The target is RNase P component 2 from an unclassified Candidatus Hadarchaeia, possibly a single domain of it: MRRKRRYIAFEFMGEASKREISWAINHVLHARKMEVDKTMLKLVLYDTDSRRGLLRCGHKQVNEVKAAMLSIKKIGGKEASFVILGVSGTVKAAKRKFLAPA

The starting binder is a nanobody of 119 residues, numbered sequentially along the chain: EVQLQESGGGLVQAGGSLRLSCAASGRTSDGFDIGWFRQAPGKEREFVAEISWTGRLTYYADSVKGRFTISRDNAKNTVYLQMNSLKPEDTAVYYCAARSDGFGAYDYWGQGTQVTVSS

The site centers on a target helix carrying Arg19, Glu20, Ser22, Trp23, Asn26 and His27. The binder's CDR1 meets Arg19, while its CDR2 covers Glu20, Trp23 and His27 and reaches the loop residues Glu15 and Ile75. CDR3 extends toward a largely nonpolar patch formed by the target's Ile25, Leu41, Lys42, Leu43 and Leu55. All structures and binding effects described here are computed, and however plausible, none has been measured. Each variant is built on and compared with the baseline, the best design up to that point.

The first variant is G102V, in CDR3, where glycine offers only a backbone hydrogen bond to the target's Asn26. Predicted affinity rises sharply, and this becomes the baseline. Valine lies against the target's Arg19, Ser22, Trp23 and Asn26, probably filling space on the helix that glycine leaves empty. Elsewhere, the binder's Tyr59 gains a hydrogen bond to His30, while its Glu50 loses one to Trp23 and no longer rests against His27.

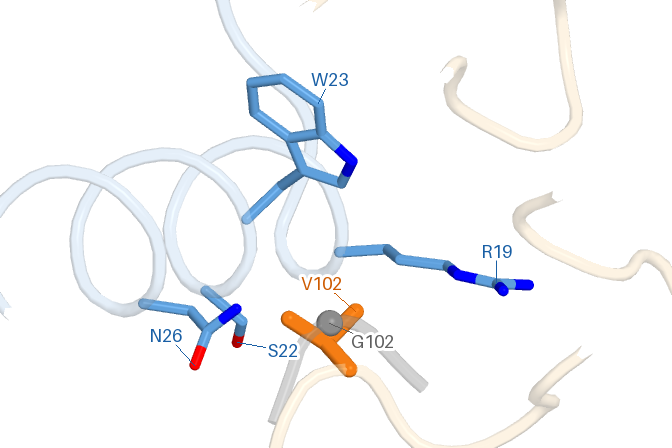
G102V beside the target's Arg19, Ser22, Trp23 and Asn26, with the old side chain gray, the new one orange and target residues blue. Throughout, dashed lines are the polar contacts of just the one model drawn; the description keeps to bonds found in a majority of the models.

L57F changes a CDR2 leucine that nestles among the target's Glu20, Trp23 and Ile75. The variant is predicted to bind much more weakly. No reliable bound structure emerges, so contacts cannot explain the loss, though a rigid ring may suit this space less well than leucine.

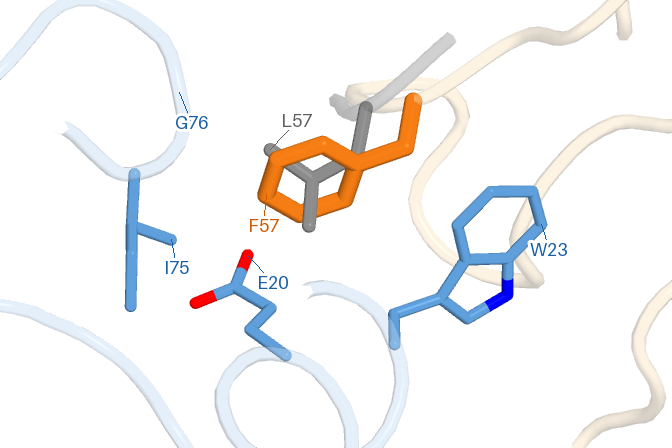
L57F with the target's Glu20, Trp23, Ile75 and Gly76.

T54S+A105P pairs replacements at CDR2 Thr54, which grazes the target's Glu20, and CDR3 Ala105, which has no consistent contact with the target. Predicted affinity is essentially unchanged, and neither is kept. Serine also only brushes Glu20 and proline stays clear, which probably explains the indifference.

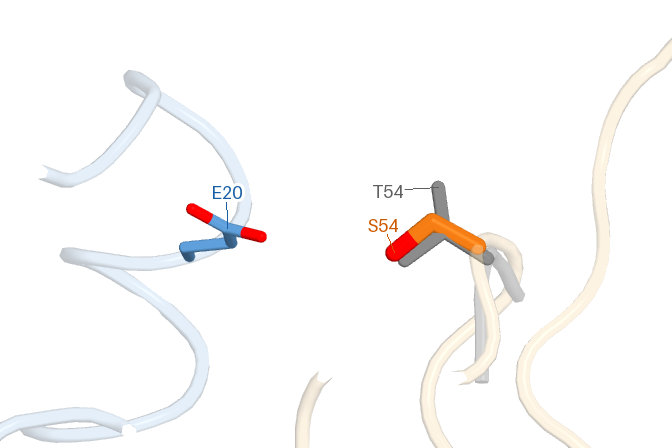
T54S near the target's Glu20.

In E50M, the residue replaced is a CDR2 glutamate that hydrogen-bonds to the target's His27. The change is expected to reduce affinity greatly. The complex cannot be modelled with confidence, leaving the cause uncertain. Methionine is similar in length but lacks the carboxylate, so polar character may matter here.

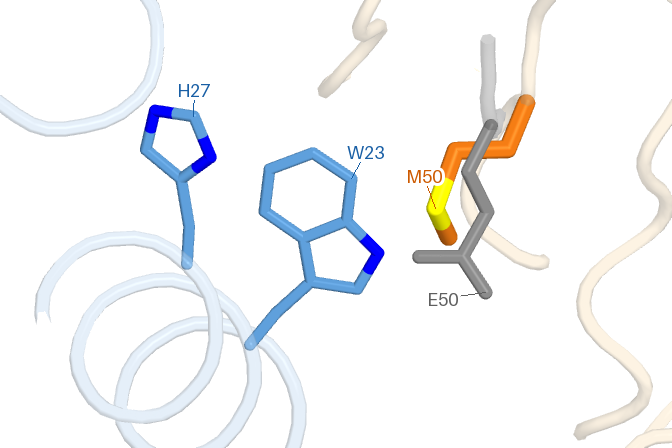
E50M with the target's Trp23 and His27.

D33Y exchanges the CDR1 aspartate that forms a salt bridge with the target's Arg19. Predicted affinity falls steeply, again without a dependable bound structure. Tyrosine is bulky and neutral, and the loss of a charged partner for the arginine is a plausible cause.

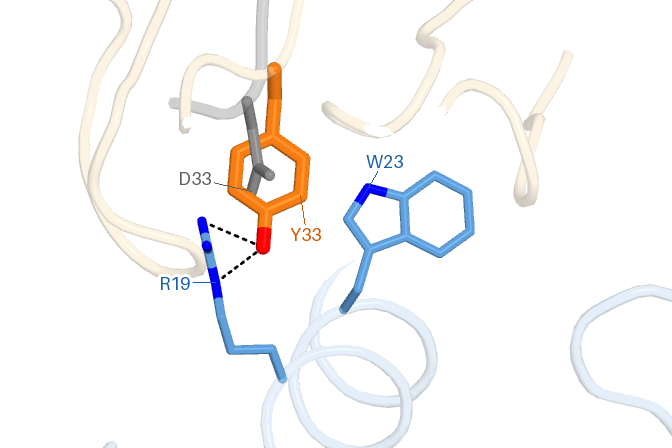
D33Y with the target's Arg19 and Trp23.

S100F+F103L alters two CDR3 residues. Ser100 hydrogen-bonds to the target's Arg19 through backbone, and Phe103 spreads over Ser22, Ile25, Asn26, Leu41, Lys42 and Leu55. The pair is predicted to bind far more weakly. Phe100 retains the backbone bond, whereas Leu103 touches Leu43 but gives up Ile25 and Leu55. The binder's Arg56, Leu57 and Val102 also lose contacts. Poorer filling of the nonpolar patch is a likely cause, although the two replacements are not separated.

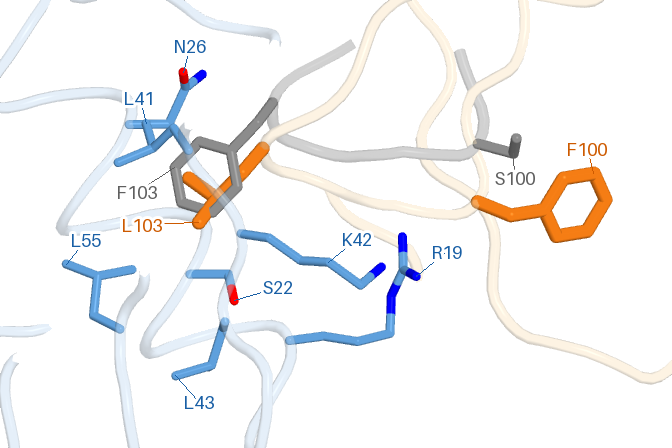
S100F+F103L with the target's Arg19, Ser22, Asn26, Leu41, Lys42, Leu43 and Leu55.

L57I substitutes an isomer for the leucine that contacts the target's Glu20, Trp23 and Ile75. This is expected to reduce affinity severely, and the binder finds no well-defined placement. Since isoleucine matches leucine in size and hydrophobicity but branches nearer the backbone, the position appears to be sensitive to shape.

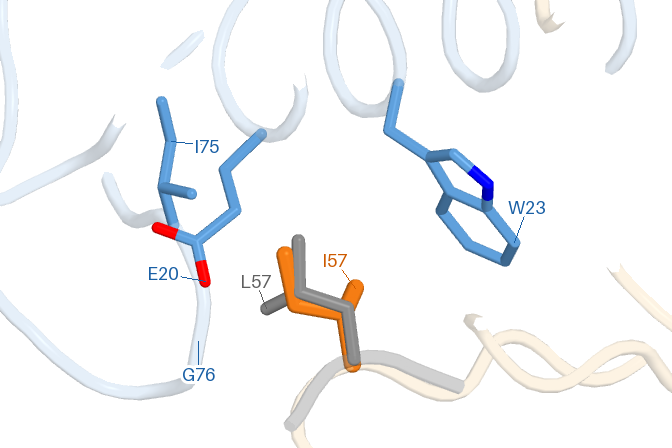
L57I with the target's Glu20, Trp23, Ile75 and Gly76.

R56K+S100G involves the CDR2 arginine that forms a salt bridge with the target's Glu20 and a hydrogen bond to the Glu15 backbone, close to the like-charged Lys78. It also involves Ser100, with its backbone bond to Arg19. A large fall in affinity is predicted. Gly100 keeps its bond, but Lys56 only skims Glu20, and the binder's Tyr59 loses its bond to His30. Lysine probably cannot reproduce the spread of hydrogen bonds from a guanidinium group, though added flexibility from glycine may contribute.

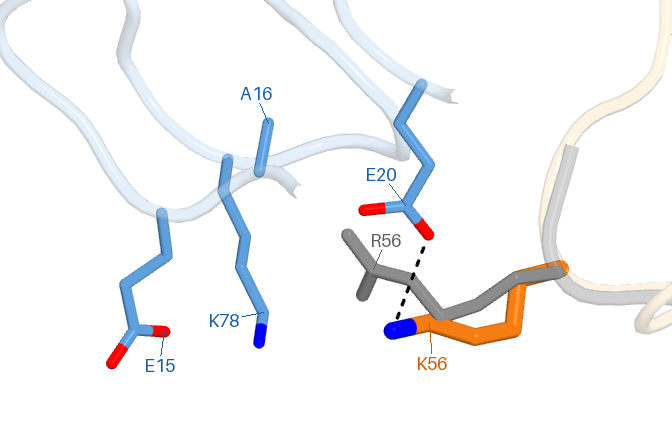
R56K with the target's Glu15, Ala16, Glu20 and Lys78.

G31A+F103L combines a replacement at CDR1 Gly31, in faint contact with the target's Arg19, with one at the ring covering the nonpolar patch. The variant is predicted to bind much more weakly. Ala31 remains marginal, while Leu103 again misses Ile25 and Leu55, and the binder's Val102 slips off Asn26. The same losses in both Leu103 variants point toward the smaller side chain, although it is never tested alone.

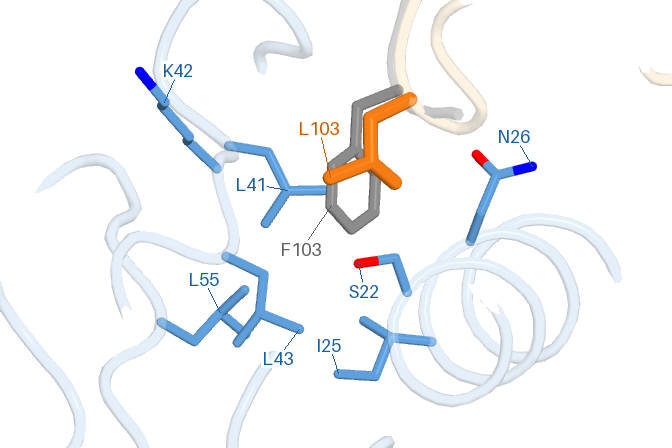
F103L with the target's Ser22, Ile25, Asn26, Leu41, Lys42, Leu43 and Leu55.

T54E+S100F replaces the threonine at the edge of the target's Glu20 and the serine linked through backbone to Arg19. Together they are expected to enhance affinity, and both join G102V in the baseline. Glu54 hydrogen-bonds to the target's Ser17 and lies against Glu20 despite their like charges. Phe100 preserves the backbone bond to Arg19, and the binder's Arg99 adds another. These gains apparently outweigh the loss of Glu50's bond to His27 and Tyr59's contacts with His30. Neither replacement can be credited individually, but Phe100 is evidently tolerated in this setting.

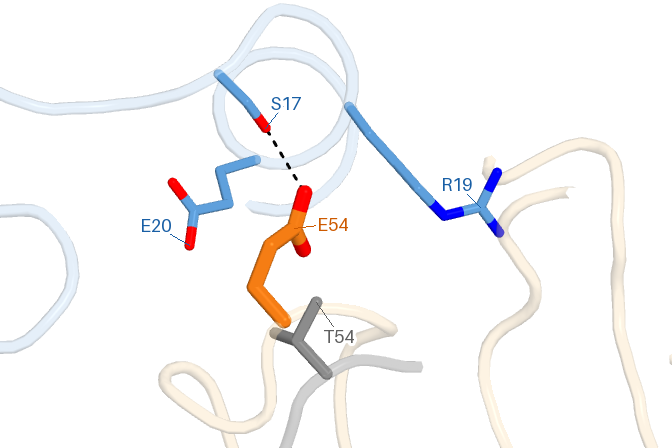
T54E with the target's Ser17, Arg19 and Glu20.

L57F is now tried on the new baseline, where leucine still sits among the target's Glu20, Trp23 and Ile75. Predicted affinity falls a long way. This time the ring is modelled touching the same residues, while the binder's Asp33 gains a hydrogen bond to Trp23 and its Phe103 loses Lys42. The contacts explain little, but the larger ring may nudge the binder out of its preferred seating.

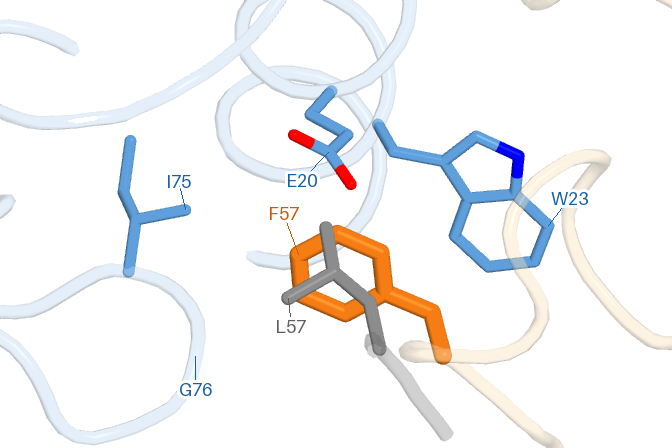
L57F with the target's Glu20, Trp23, Ile75 and Gly76.

F32E+F103I changes CDR1 Phe32, which just reaches the target's Arg19, and Phe103 on the nonpolar patch. Much weaker binding is predicted, with no trustworthy structure to inspect. Isoleucine may cover the patch poorly, or a charge at position 32 may disturb CDR1, and this variant cannot distinguish the two.

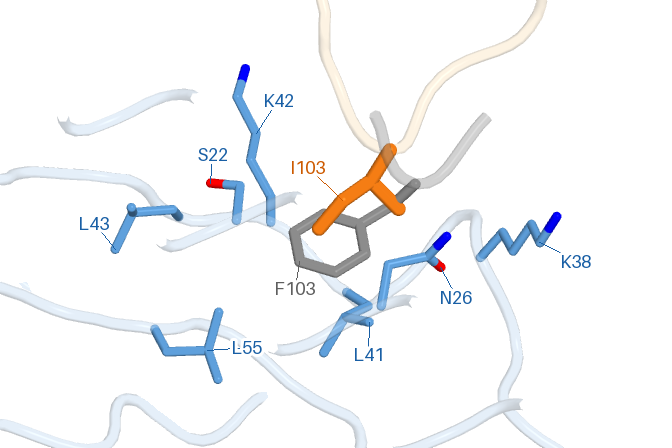
F103I with the target's Ser22, Asn26, Lys38, Leu41, Lys42, Leu43 and Leu55.

T58R replaces a CDR2 threonine that lightly touches the target's Trp23. Predicted affinity holds about level, and the baseline stands. Arginine makes no lasting contact with the target, suggesting that this side chain lies outside the working interface.

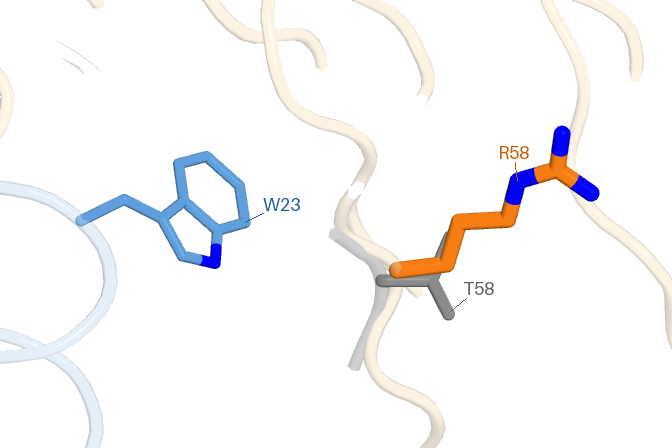
T58R near the target's Trp23.

D33P puts proline in place of the aspartate paired with the target's Arg19. It is expected to reduce affinity substantially. Proline rests against Trp23, and the binder's Glu50 regains hydrogen bonds to Trp23 and His27, but the salt bridge is gone and Glu54 loses Ser17 and Glu20. Together with D33Y, this suggests that the charge pair is hard to replace, although proline may also distort the loop.

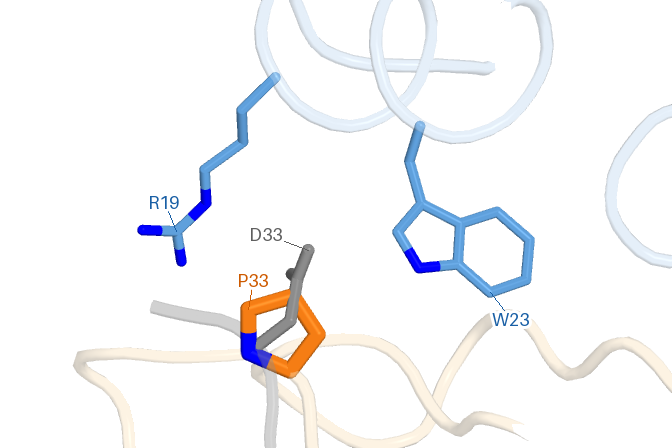
D33P with the target's Arg19 and Trp23.

F103P acts alone on the ring that spans the target's surface from Ser22 to Leu55. The variant is predicted to bind far more weakly. Proline reaches only Asn26 and Leu41, and the neighboring Val102 loses its packing against Arg19 and Asn26. Phenylalanine thus seems both to fill the patch and to help seat CDR3.

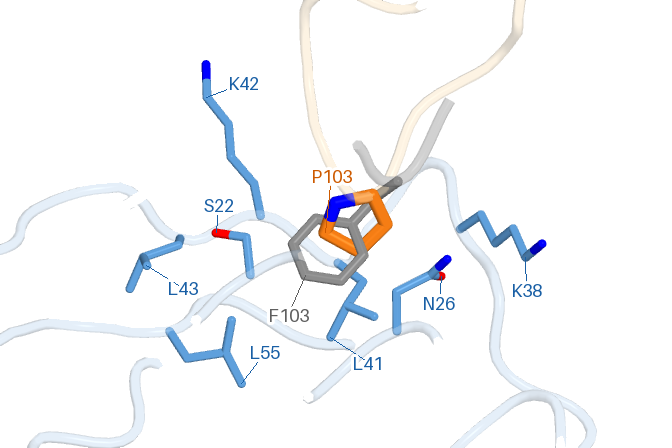
F103P with the target's Ser22, Asn26, Lys38, Leu41, Lys42, Leu43 and Leu55.

R56P removes the arginine that links the target's Glu20 and Glu15 backbone near Lys78. Predicted affinity drops markedly. Proline makes only glancing contact with Glu20, and the binder's Glu54 also loses its packing there. Any relief of repulsion from Lys78 appears too small to repay the lost polar bonds, which lysine likewise fails to make.

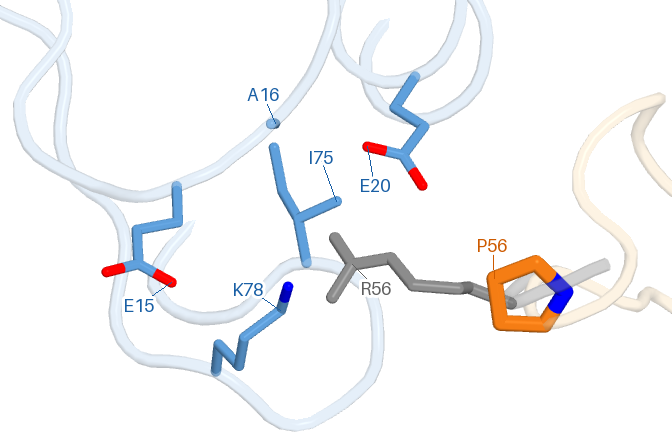
R56P with the target's Glu15, Ala16, Glu20, Ile75 and Lys78.

L57D+F103Y introduces polar groups at the leucine beside the target's Glu20, Trp23 and Ile75 and at the phenylalanine on the nonpolar patch. A large reduction in affinity is expected. Asp57 hydrogen-bonds to the Gly76 backbone, but loses Ile75 and brings negative charge close to Glu20. Tyr103 hydrogen-bonds to the Ser22 backbone, but loses Ile25 and Leu55. The new bonds probably fail to compensate for lost hydrophobic contact and added repulsion, with each replacement's share unknown.

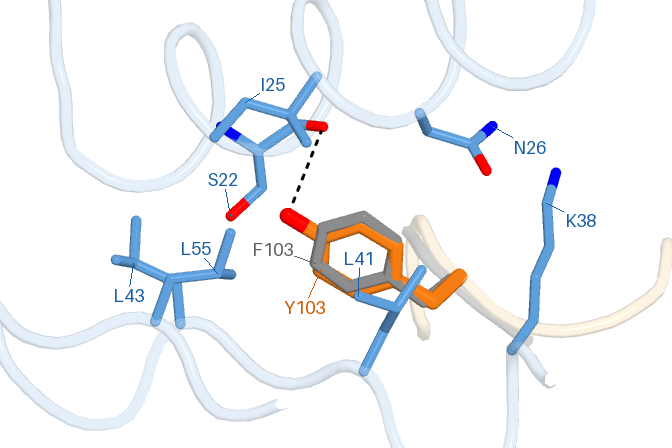
F103Y with the target's Ser22, Ile25, Asn26, Lys38, Leu41, Leu43 and Leu55.

The best design overall carries T54E+S100F+G102V. Its interface is modelled with confidence, and it is predicted to bind much more tightly than the starting nanobody. Its sequence is: EVQLQESGGGLVQAGGSLRLSCAASGRTSDGFDIGWFRQAPGKEREFVAEISWEGRLTYYADSVKGRFTISRDNAKNTVYLQMNSLKPEDTAVYYCAARFDVFGAYDYWGQGTQVTVSS

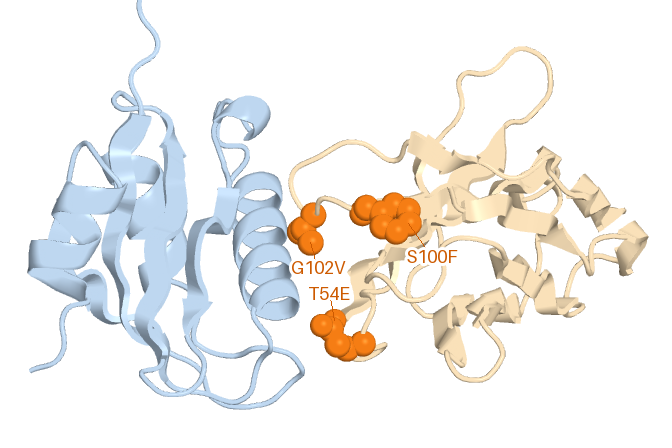
The final complex, with the target pale blue, the binder pale orange and side chains that differ from the start as orange spheres.

For this target, the predictions favor close nonpolar packing flanked by specific charge pairs. In the binder's CDR3, position 102 benefits from a compact hydrophobic side chain, valine, against the target helix. Position 103 favors phenylalanine, which reaches the target's Ile25 and Leu55 where leucine, proline and tyrosine do not. In CDR2, position 57 favors leucine's particular shape between the target's Trp23 and Ile75. The preferred charge pairs are the binder's Asp33 with the target's Arg19, and its Arg56 with Glu20, backed by a hydrogen bond to the Glu15 backbone.

The predictions also support keeping the binder's Glu50 and adopting Glu54 and Phe100 as a pair, with the backbone bonds from CDR3 to Arg19 intact. Positions 58 and 105 appear to matter little for the replacements tried. The changes to avoid are those that remove either salt bridge, reshape the side chains at 57 or 103, or trade their hydrophobic contacts for a new hydrogen bond.